# A minibinder against a Saprospiraceae glutathione peroxidase

Target, glutathione peroxidase from Saprospiraceae: MIELVASIHNICIEGINGKELRLDQFRGKKLMIVNVASECDFTPQYELLEELYRHHKDSIAIIGCPCNDFGGQEPGQEEEILSFCQTMFQVTFPLSKKINIRSKPVHPLYQWLTDKALNEVTDSEVTWNFQKYAISPKGELEHVFSPETSPLDDQILRWIEST

Starting binder: QIDFEALWNYFRREFREMQRALQRLRREVRDEEGREIIREAEKTFQKAWAEFFKAFKRLYKRER

The predicted pose of the binder on its target:
Amino acid sequence: MIELVASIHNICIEGINGKELRLDQFRGKKLMIVNVASECDFTPQYELLEELYRHHKDSIAIIGCPCNDFGGQEPGQEEEILSFCQTMFQVTFPLSKKINIRSKPVHPLYQWLTDKALNEVTDSEVTWNFQKYAISPKGELEHVFSPETSPLDDQILRWIEST
Amino acid sequence: QIDFEALWNYFRREFREMQRALQRLRREVRDEEGREIIREAEKTFQKAWAEFFKAFKRLYKRER
Repeated sequence: MIELVASIHNICIEGINGKELRLDQFRGKKLMIVNVASECDFTPQYELLEELYRHHKDSIAIIGCPCNDFGGQEPGQEEEILSFCQTMFQVTFPLSKKINIRSKPVHPLYQWLTDKALNEVTDSEVTWNFQKYAISPKGELEHVFSPETSPLDDQILRWIEST
Repeated sequence: QIDFEALWNYFRREFREMQRALQRLRREVRDEEGREIIREAEKTFQKAWAEFFKAFKRLYKRER
């Protein structure tokens, strides 16, 4: 039986370093996908995302997806974005290349995340920088957390700890 | 002489601790009015820290 339609693990993306970032490497772990920006009021959430990652690294993976579609708040190129994240926040979780989420063409990852016909769970719209998509160990969409939701919010911690 | 890296790391730690404290307070308050007060404080804190990080980033880059 092929389980392609409801699993994010069949998607492959390009990492910020130019190397392939295969999502199937995260089978068996919870995965959080977050669109990020370096010039946003929510940019300090990088610190909290890294905290979450470091304390739960055996249970969760995080992918940050730089995107300029929300307020033009990620204008730089990949090298500048990576340098910012490493220098200011010592981010250790992987980042994608800069992607389109609202601008066309919409990246296939975010087509899947936002379209119930693809993820088989819910339709959604990314409303601002730092929206969080929670993915089960089987690669299925479980939760959508708003930009305003802290990475250390109880909702997120309960999700990480749930069986 | 200012050690900008140590000061930056101090501010990052304080930001994390404040976020945890606000979350803990939010757990303990049960009524909707109290939760709304905390939510407004969280928004204010996040905005203030965003402006602070922007300013500190500019100083940090300039002094490096």

All structures and changes in binding described here were predicted by computer, and none was measured.

## Helix 1 and the surface around target E47

The first step was R12H+R27L+K47M. Binder R12 lay against target E47 and F89, with a salt bridge to E47 and a hydrogen bond to Q90. R27 paired with target D154, and K47 grazed target D41. The combination was predicted to be very harmful, and no reliable binding mode emerged. Removing three positive charges opposite acidic residues may explain this, though no edit could be blamed individually.

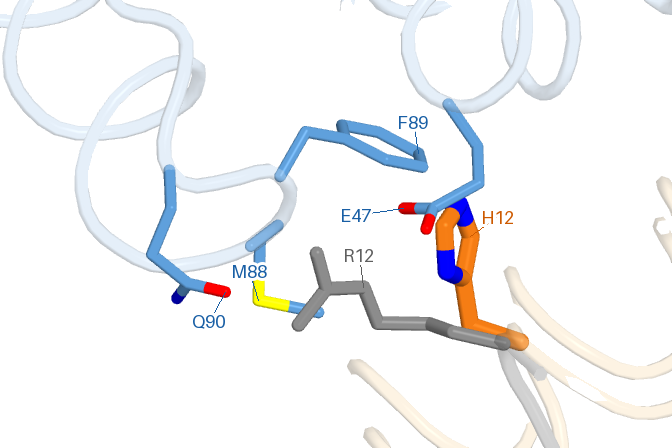
R12H near target E47, M88, F89 and Q90, with the variant overlaid on the earlier pose, the old side chain gray, the new one orange and target residues blue. Throughout, dashed lines are the polar contacts of just the one model drawn; the text follows the consensus of the predictions, so the two can differ.

In F15R+R20N, binder F15 had rested on target P44, E47 and L48, while R20 had formed a salt bridge with target E51. The prediction was again for great harm, with the binder's placement uncertain. Putting a charge on a partly nonpolar surface and giving up an ion pair were both plausible costs.

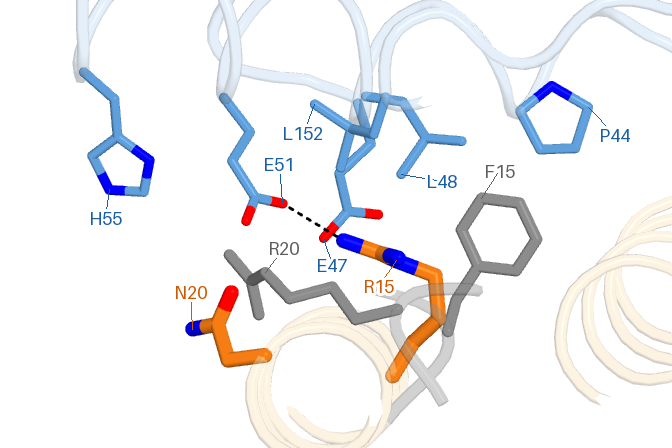
F15R+R20N with target P44, E47, L48 and E51.

R12W+R16H replaced binder R12, with its links to target E47, F89 and Q90, and R16, which had salt bridges to target E47 and E51. This pair too was predicted to be very harmful. There was no trustworthy complex to inspect, but neither new ring would be expected to match arginine's pairing with carboxylates. The starting design remained the running best.

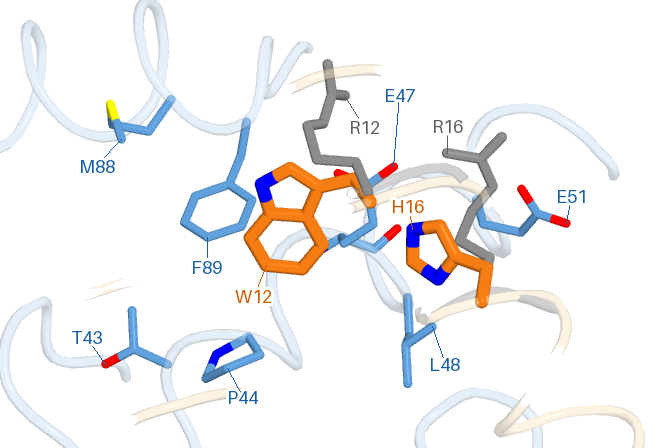
R12W+R16H, overlaid on the earlier pose, near target E47, E51 and F89.

## The two helices at target residues 83–90

K57Y changed a helix 2 lysine that paired with target E39 and leaned on F84. It was predicted to be helpful and entered the running best. The tyrosine contacted target F84 and M88, and binder A50 and Y60 picked up target P44 and T87, respectively. Covering the nonpolar patch with a ring apparently outweighed losing the salt bridge, along with another between binder K54 and target D41.

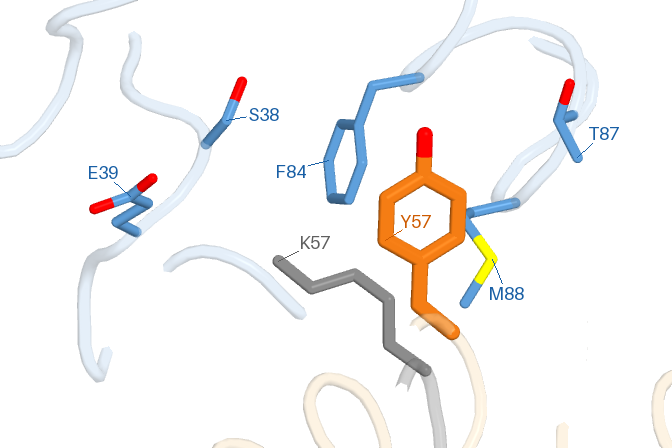
K57Y beside target E39, F84 and M88.

Next came R12K+R26N+R27K. Binder R12 was then bonded to target E47 and Q90, and R26 and R27 formed salt bridges with target D153 and D154, respectively. The modelled effect was harmful. Both lysines kept their salt bridges, and K12 also reached target F89 and the M88 backbone, but N26 had no lasting partner. The cost could have come from the lost D153 pairing or from lysine being an imperfect substitute for arginine.

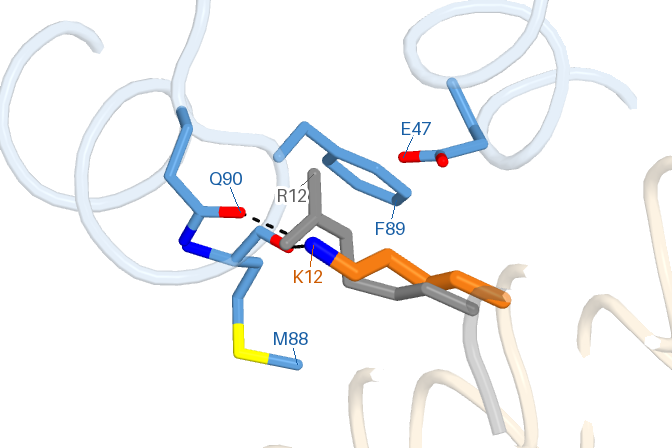
R12K with target E47, M88, F89 and Q90.

Q23V+W49F+Y60W involved both helices. Binder Q23 had hydrogen-bonded to the backbone of target L152, W49 had just reached P44, and Y60 had rested on T87. Predicted to be helpful, all three edits were carried forward. V23 now lay against target L152 and F49 against P44, while W60 spanned S83, F84 and M88 and hydrogen-bonded to T87.

The binder also shifted, so that R12 gained hydrogen bonds to the backbone of target M88 and F89, while F15 left target P44 and R26 left D153. Better nonpolar packing was a likely benefit, but the credit belonged to the set.

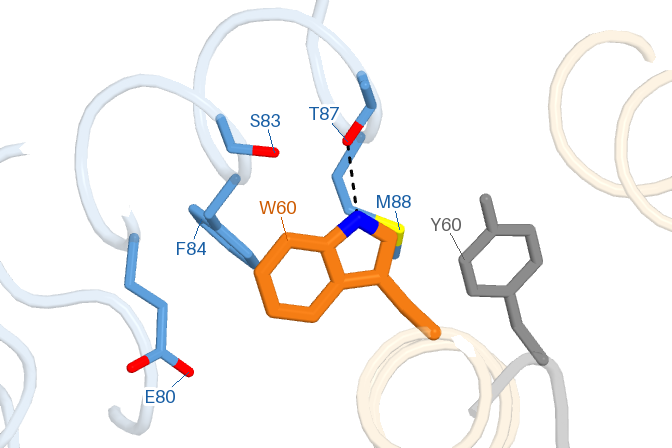
Y60W among target S83, F84, T87 and M88, with the old binder overlaid on the new pose.

R12G removed the binder side chain that joined target E47 to the M88 and F89 backbone. On its own, it was predicted to be very harmful. Glycine kept only a faint contact with E47, and binder Y57 and W60 lost contacts with target E39 and F84, respectively. This suggested that R12 anchored the wider interface, although glycine may also have weakened the helix.

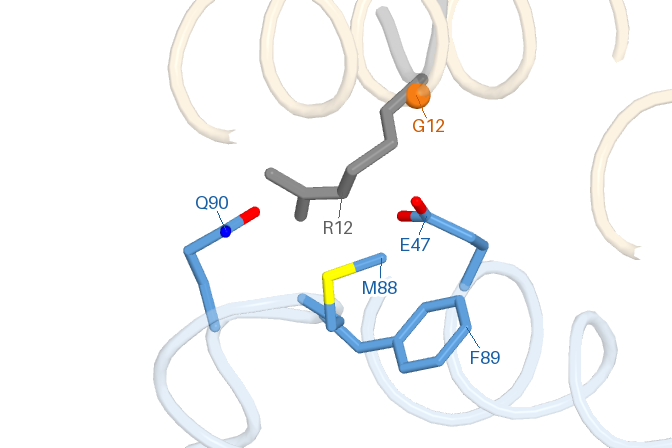
R12G opposite target E47, M88, F89 and Q90.

## Around target P44 and L48

A50L enlarged a binder residue that only brushed target D41 and P44. The edit was predicted to be helpful and joined the running best. Leucine settled against both residues, and binder F49 gained contact with target F89, although R16 stopped lying against target E51. The larger side chain probably filled space that alanine had left open.

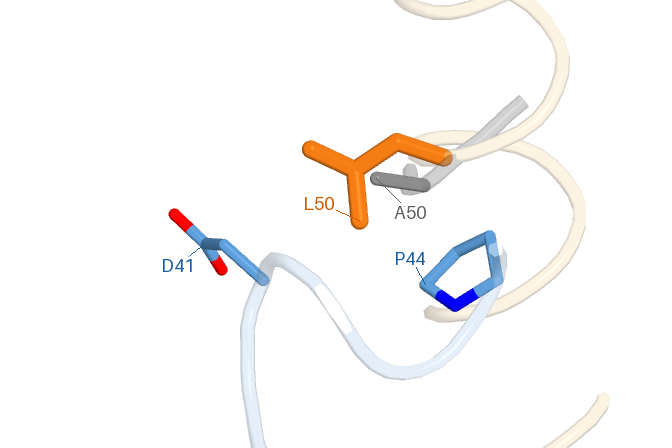
A50L next to target D41 and P44.

Binder Q19 lay against target L48 when Q19M was tried. The swap was predicted to be harmless but brought no gain, so it was not kept. Methionine touched the same leucine, suggesting that either long, flexible side chain could cover it.

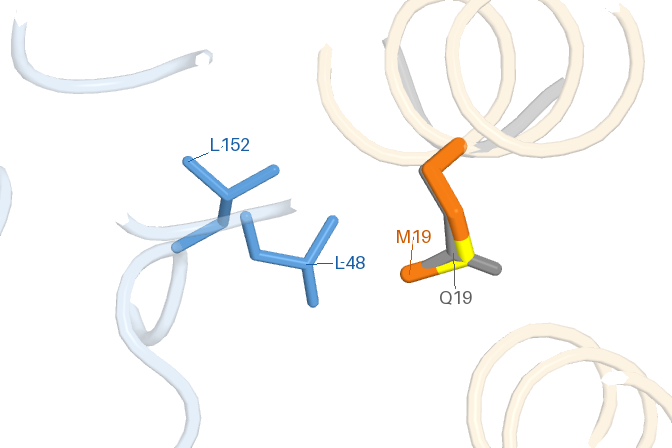
Q19M near target L48 and L152.

L50I exchanged the binder leucine on target D41 and P44 for its isomer. This was predicted to be harmful. Isoleucine touched the same two residues, so the contacts did not explain the difference. Its branch close to the backbone may have suited the space or the helix less well.

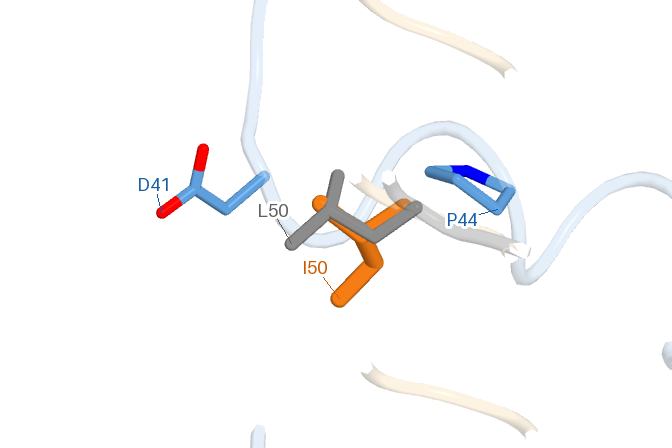
L50I against target D41 and P44.

R16E+L50K altered that leucine together with binder R16, which paired with target E47 but sat close to the positive target R54. Here the prediction was very harmful. E16 gained a salt bridge with R54 but faced like charges at target E47 and E51, while K50 still touched D41 and P44. Binder R12 lost its hydrogen bonds to the target backbone, and W60 its bond to T87. Repulsion at position 16 was a likely cause, though the lysine could have contributed.

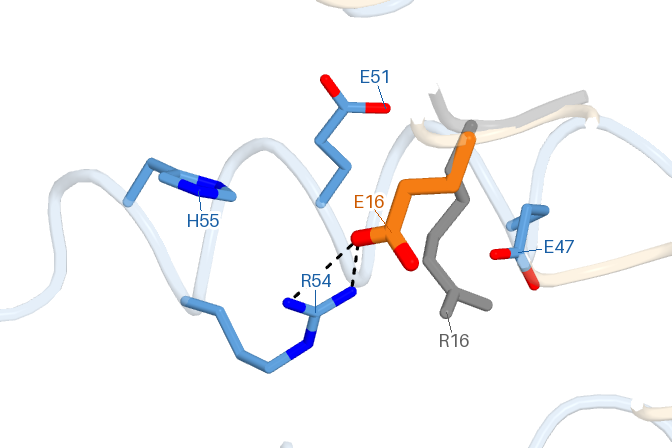
R16E among target E47, E51 and R54.

## The binder's periphery and the face of helix 2

D3N+F52Q changed two binder residues, in the N-terminal loop and helix 2, that had no consistent contact with the target. The pair was predicted to be helpful and became part of the running best. Neither new residue engaged the target, so the contacts left the gain unexplained.

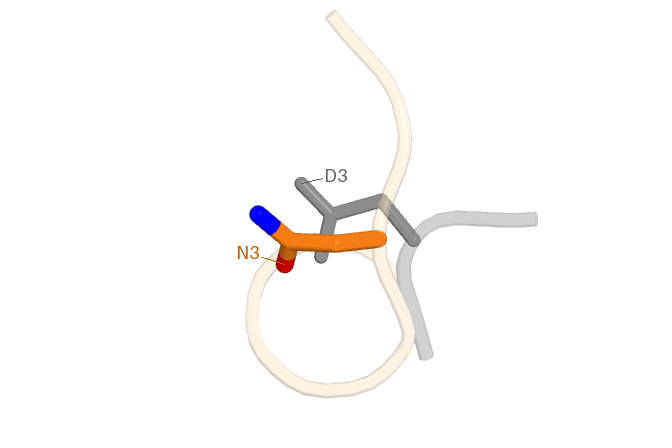
D3N, with no target residue close enough to draw.

E5L replaced a helix 1 glutamate that also lacked a regular target partner. Its computed effect was neutral, and it was set aside. The leucine skimmed target T87 and M88, probably too lightly to matter.

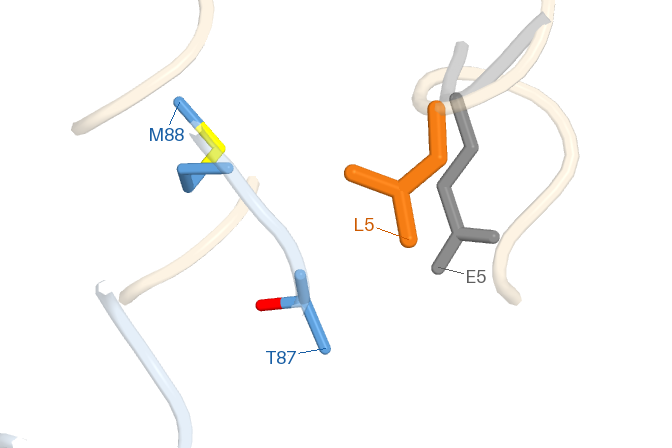
E5L near target T87 and M88.

F53Q took out a binder ring nestled among target T43, P44, F84, M88 and F89. The change was predicted to be very harmful. Glutamine retained contact only with F89. A smaller, polar side chain evidently could not fill this largely hydrophobic pocket.

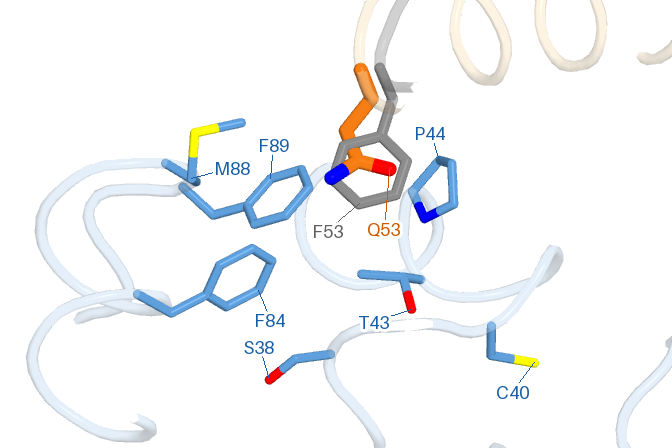
F53Q with target T43, P44, F84, M88 and F89.

F56L shortened a binder residue that made only glancing contact with target M88. It was likewise predicted to be very harmful. Leucine did not engage the target, binder K54 lost its salt bridge to target D41, and W60 lost its contact with S83 and its hydrogen bond to T87. F56 may therefore have supported the helix or positioned its neighbours, a role its own contact did not reveal.

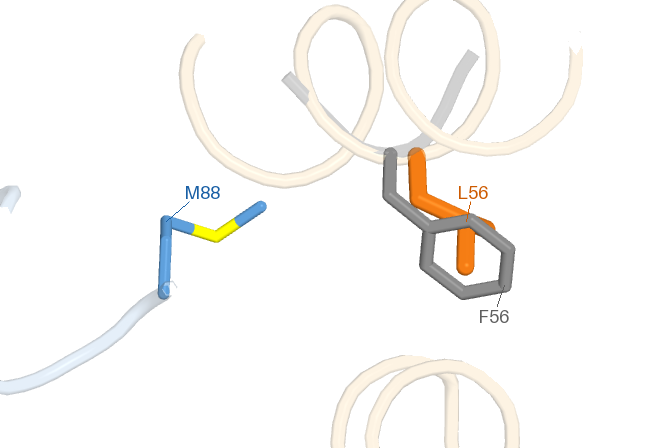
F56L beside target M88.

## The binder's outer positions and F15

Q1E added a negative charge at the binder's first residue, which had no stable target contact. It was predicted to be harmless, without benefit, and was not adopted. The glutamate also stayed clear of the target.

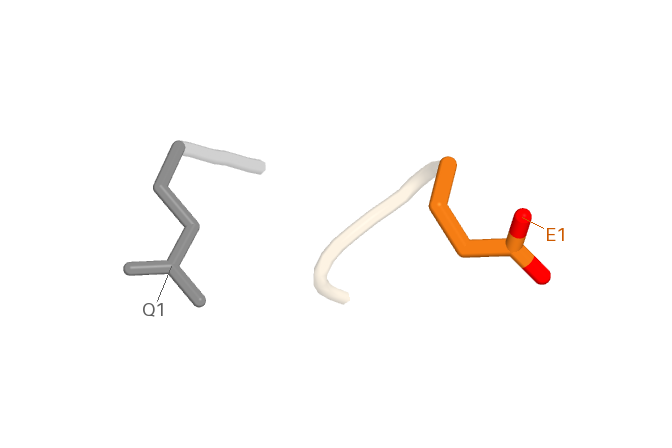
Q1E, with the old binder overlaid on the new pose and no target residue near enough to show.

R30S+G34V+R62A changed one loop position and two in helix 2, none in regular contact with the target. The set came out as neutral in the prediction, leaving the running best unchanged. The replacements made no lasting contacts either, consistent with tolerant positions outside the interface.

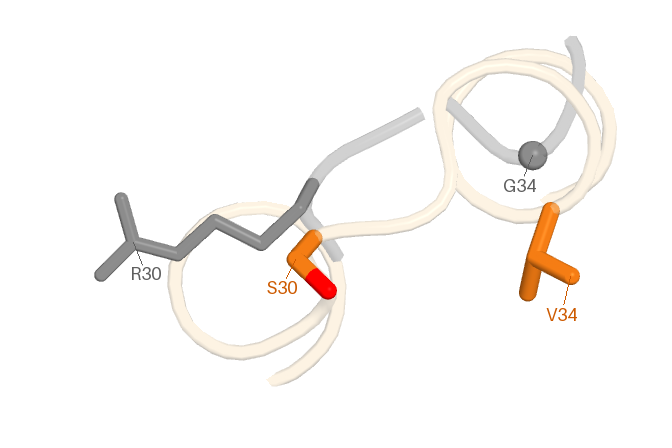
R30S and G34V, with no target residue within drawing range.

F15Y added a hydroxyl to the binder ring lying on target E47 and L48. This was predicted to be harmless, though no improvement, and was not retained. Tyrosine kept both contacts, and binder R12 came to lie against target Q90. The site seemed to accept either ring.

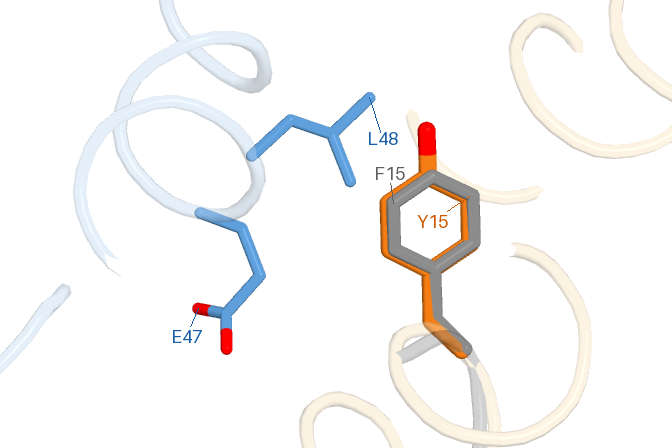
F15Y on target E47 and L48.

F15Y+E28Y+E51A combined that ring edit with changes to two binder glutamates that had no steady target partners. Together they were predicted to be harmful. Y15 behaved as before, and Y28 and A51 stayed off the target, but binder F49 lost contact with target E47. Since F15Y alone had been neutral, the harm probably involved one or both of the other edits, perhaps through the binder's own structure.

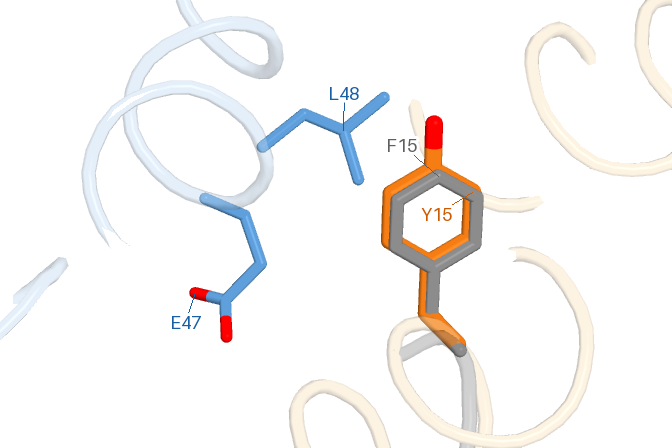
F15Y from the three-edit variant, with target E47 and L48.

## What the target wants

The best design overall carried D3N+Q23V+W49F+A50L+F52Q+K57Y+Y60W. It had a confidently modelled interface and was predicted to bind far better than the start.

Final binder: QINFEALWNYFRREFREMQRALVRLRREVRDEEGREIIREAEKTFQKAFLEQFKAFYRLWKRER

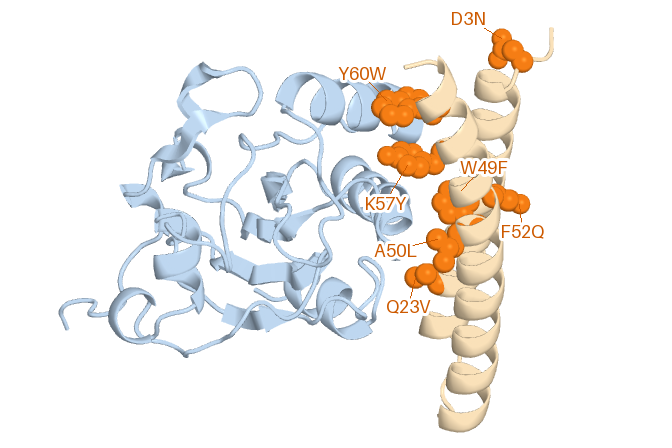
The final complex, with the target pale blue, the binder pale orange and side chains that differ from the start as orange spheres.

On helix 1, the predictions favored positive side chains opposite the target's acidic residues. Binder R12 had the clearest support, pairing with target E47 and hydrogen-bonding to the M88 and F89 backbone. R16, R20, R26 and R27 formed further salt bridges with target E47, E51, D154 and E161, respectively, though they were only edited in combinations. Position 15 accepted phenylalanine or tyrosine over target L48, and position 19 glutamine or methionine.

On helix 2, the predictions favored large nonpolar or aromatic side chains over target P44, F84, M88 and F89. That meant keeping binder F53 and the supporting F56, with leucine at 50 and tyrosine at 57. F49 and W60, along with V23 on helix 1, were favored as a group.

The changes to avoid, by these predictions, were stripping positive charge from helix 1's binding face, shrinking F53 or F56, and putting isoleucine at 50. An acid at 16 was also suspect. Positions away from the target were often tolerant, but some edits there shifted predicted binding in either direction.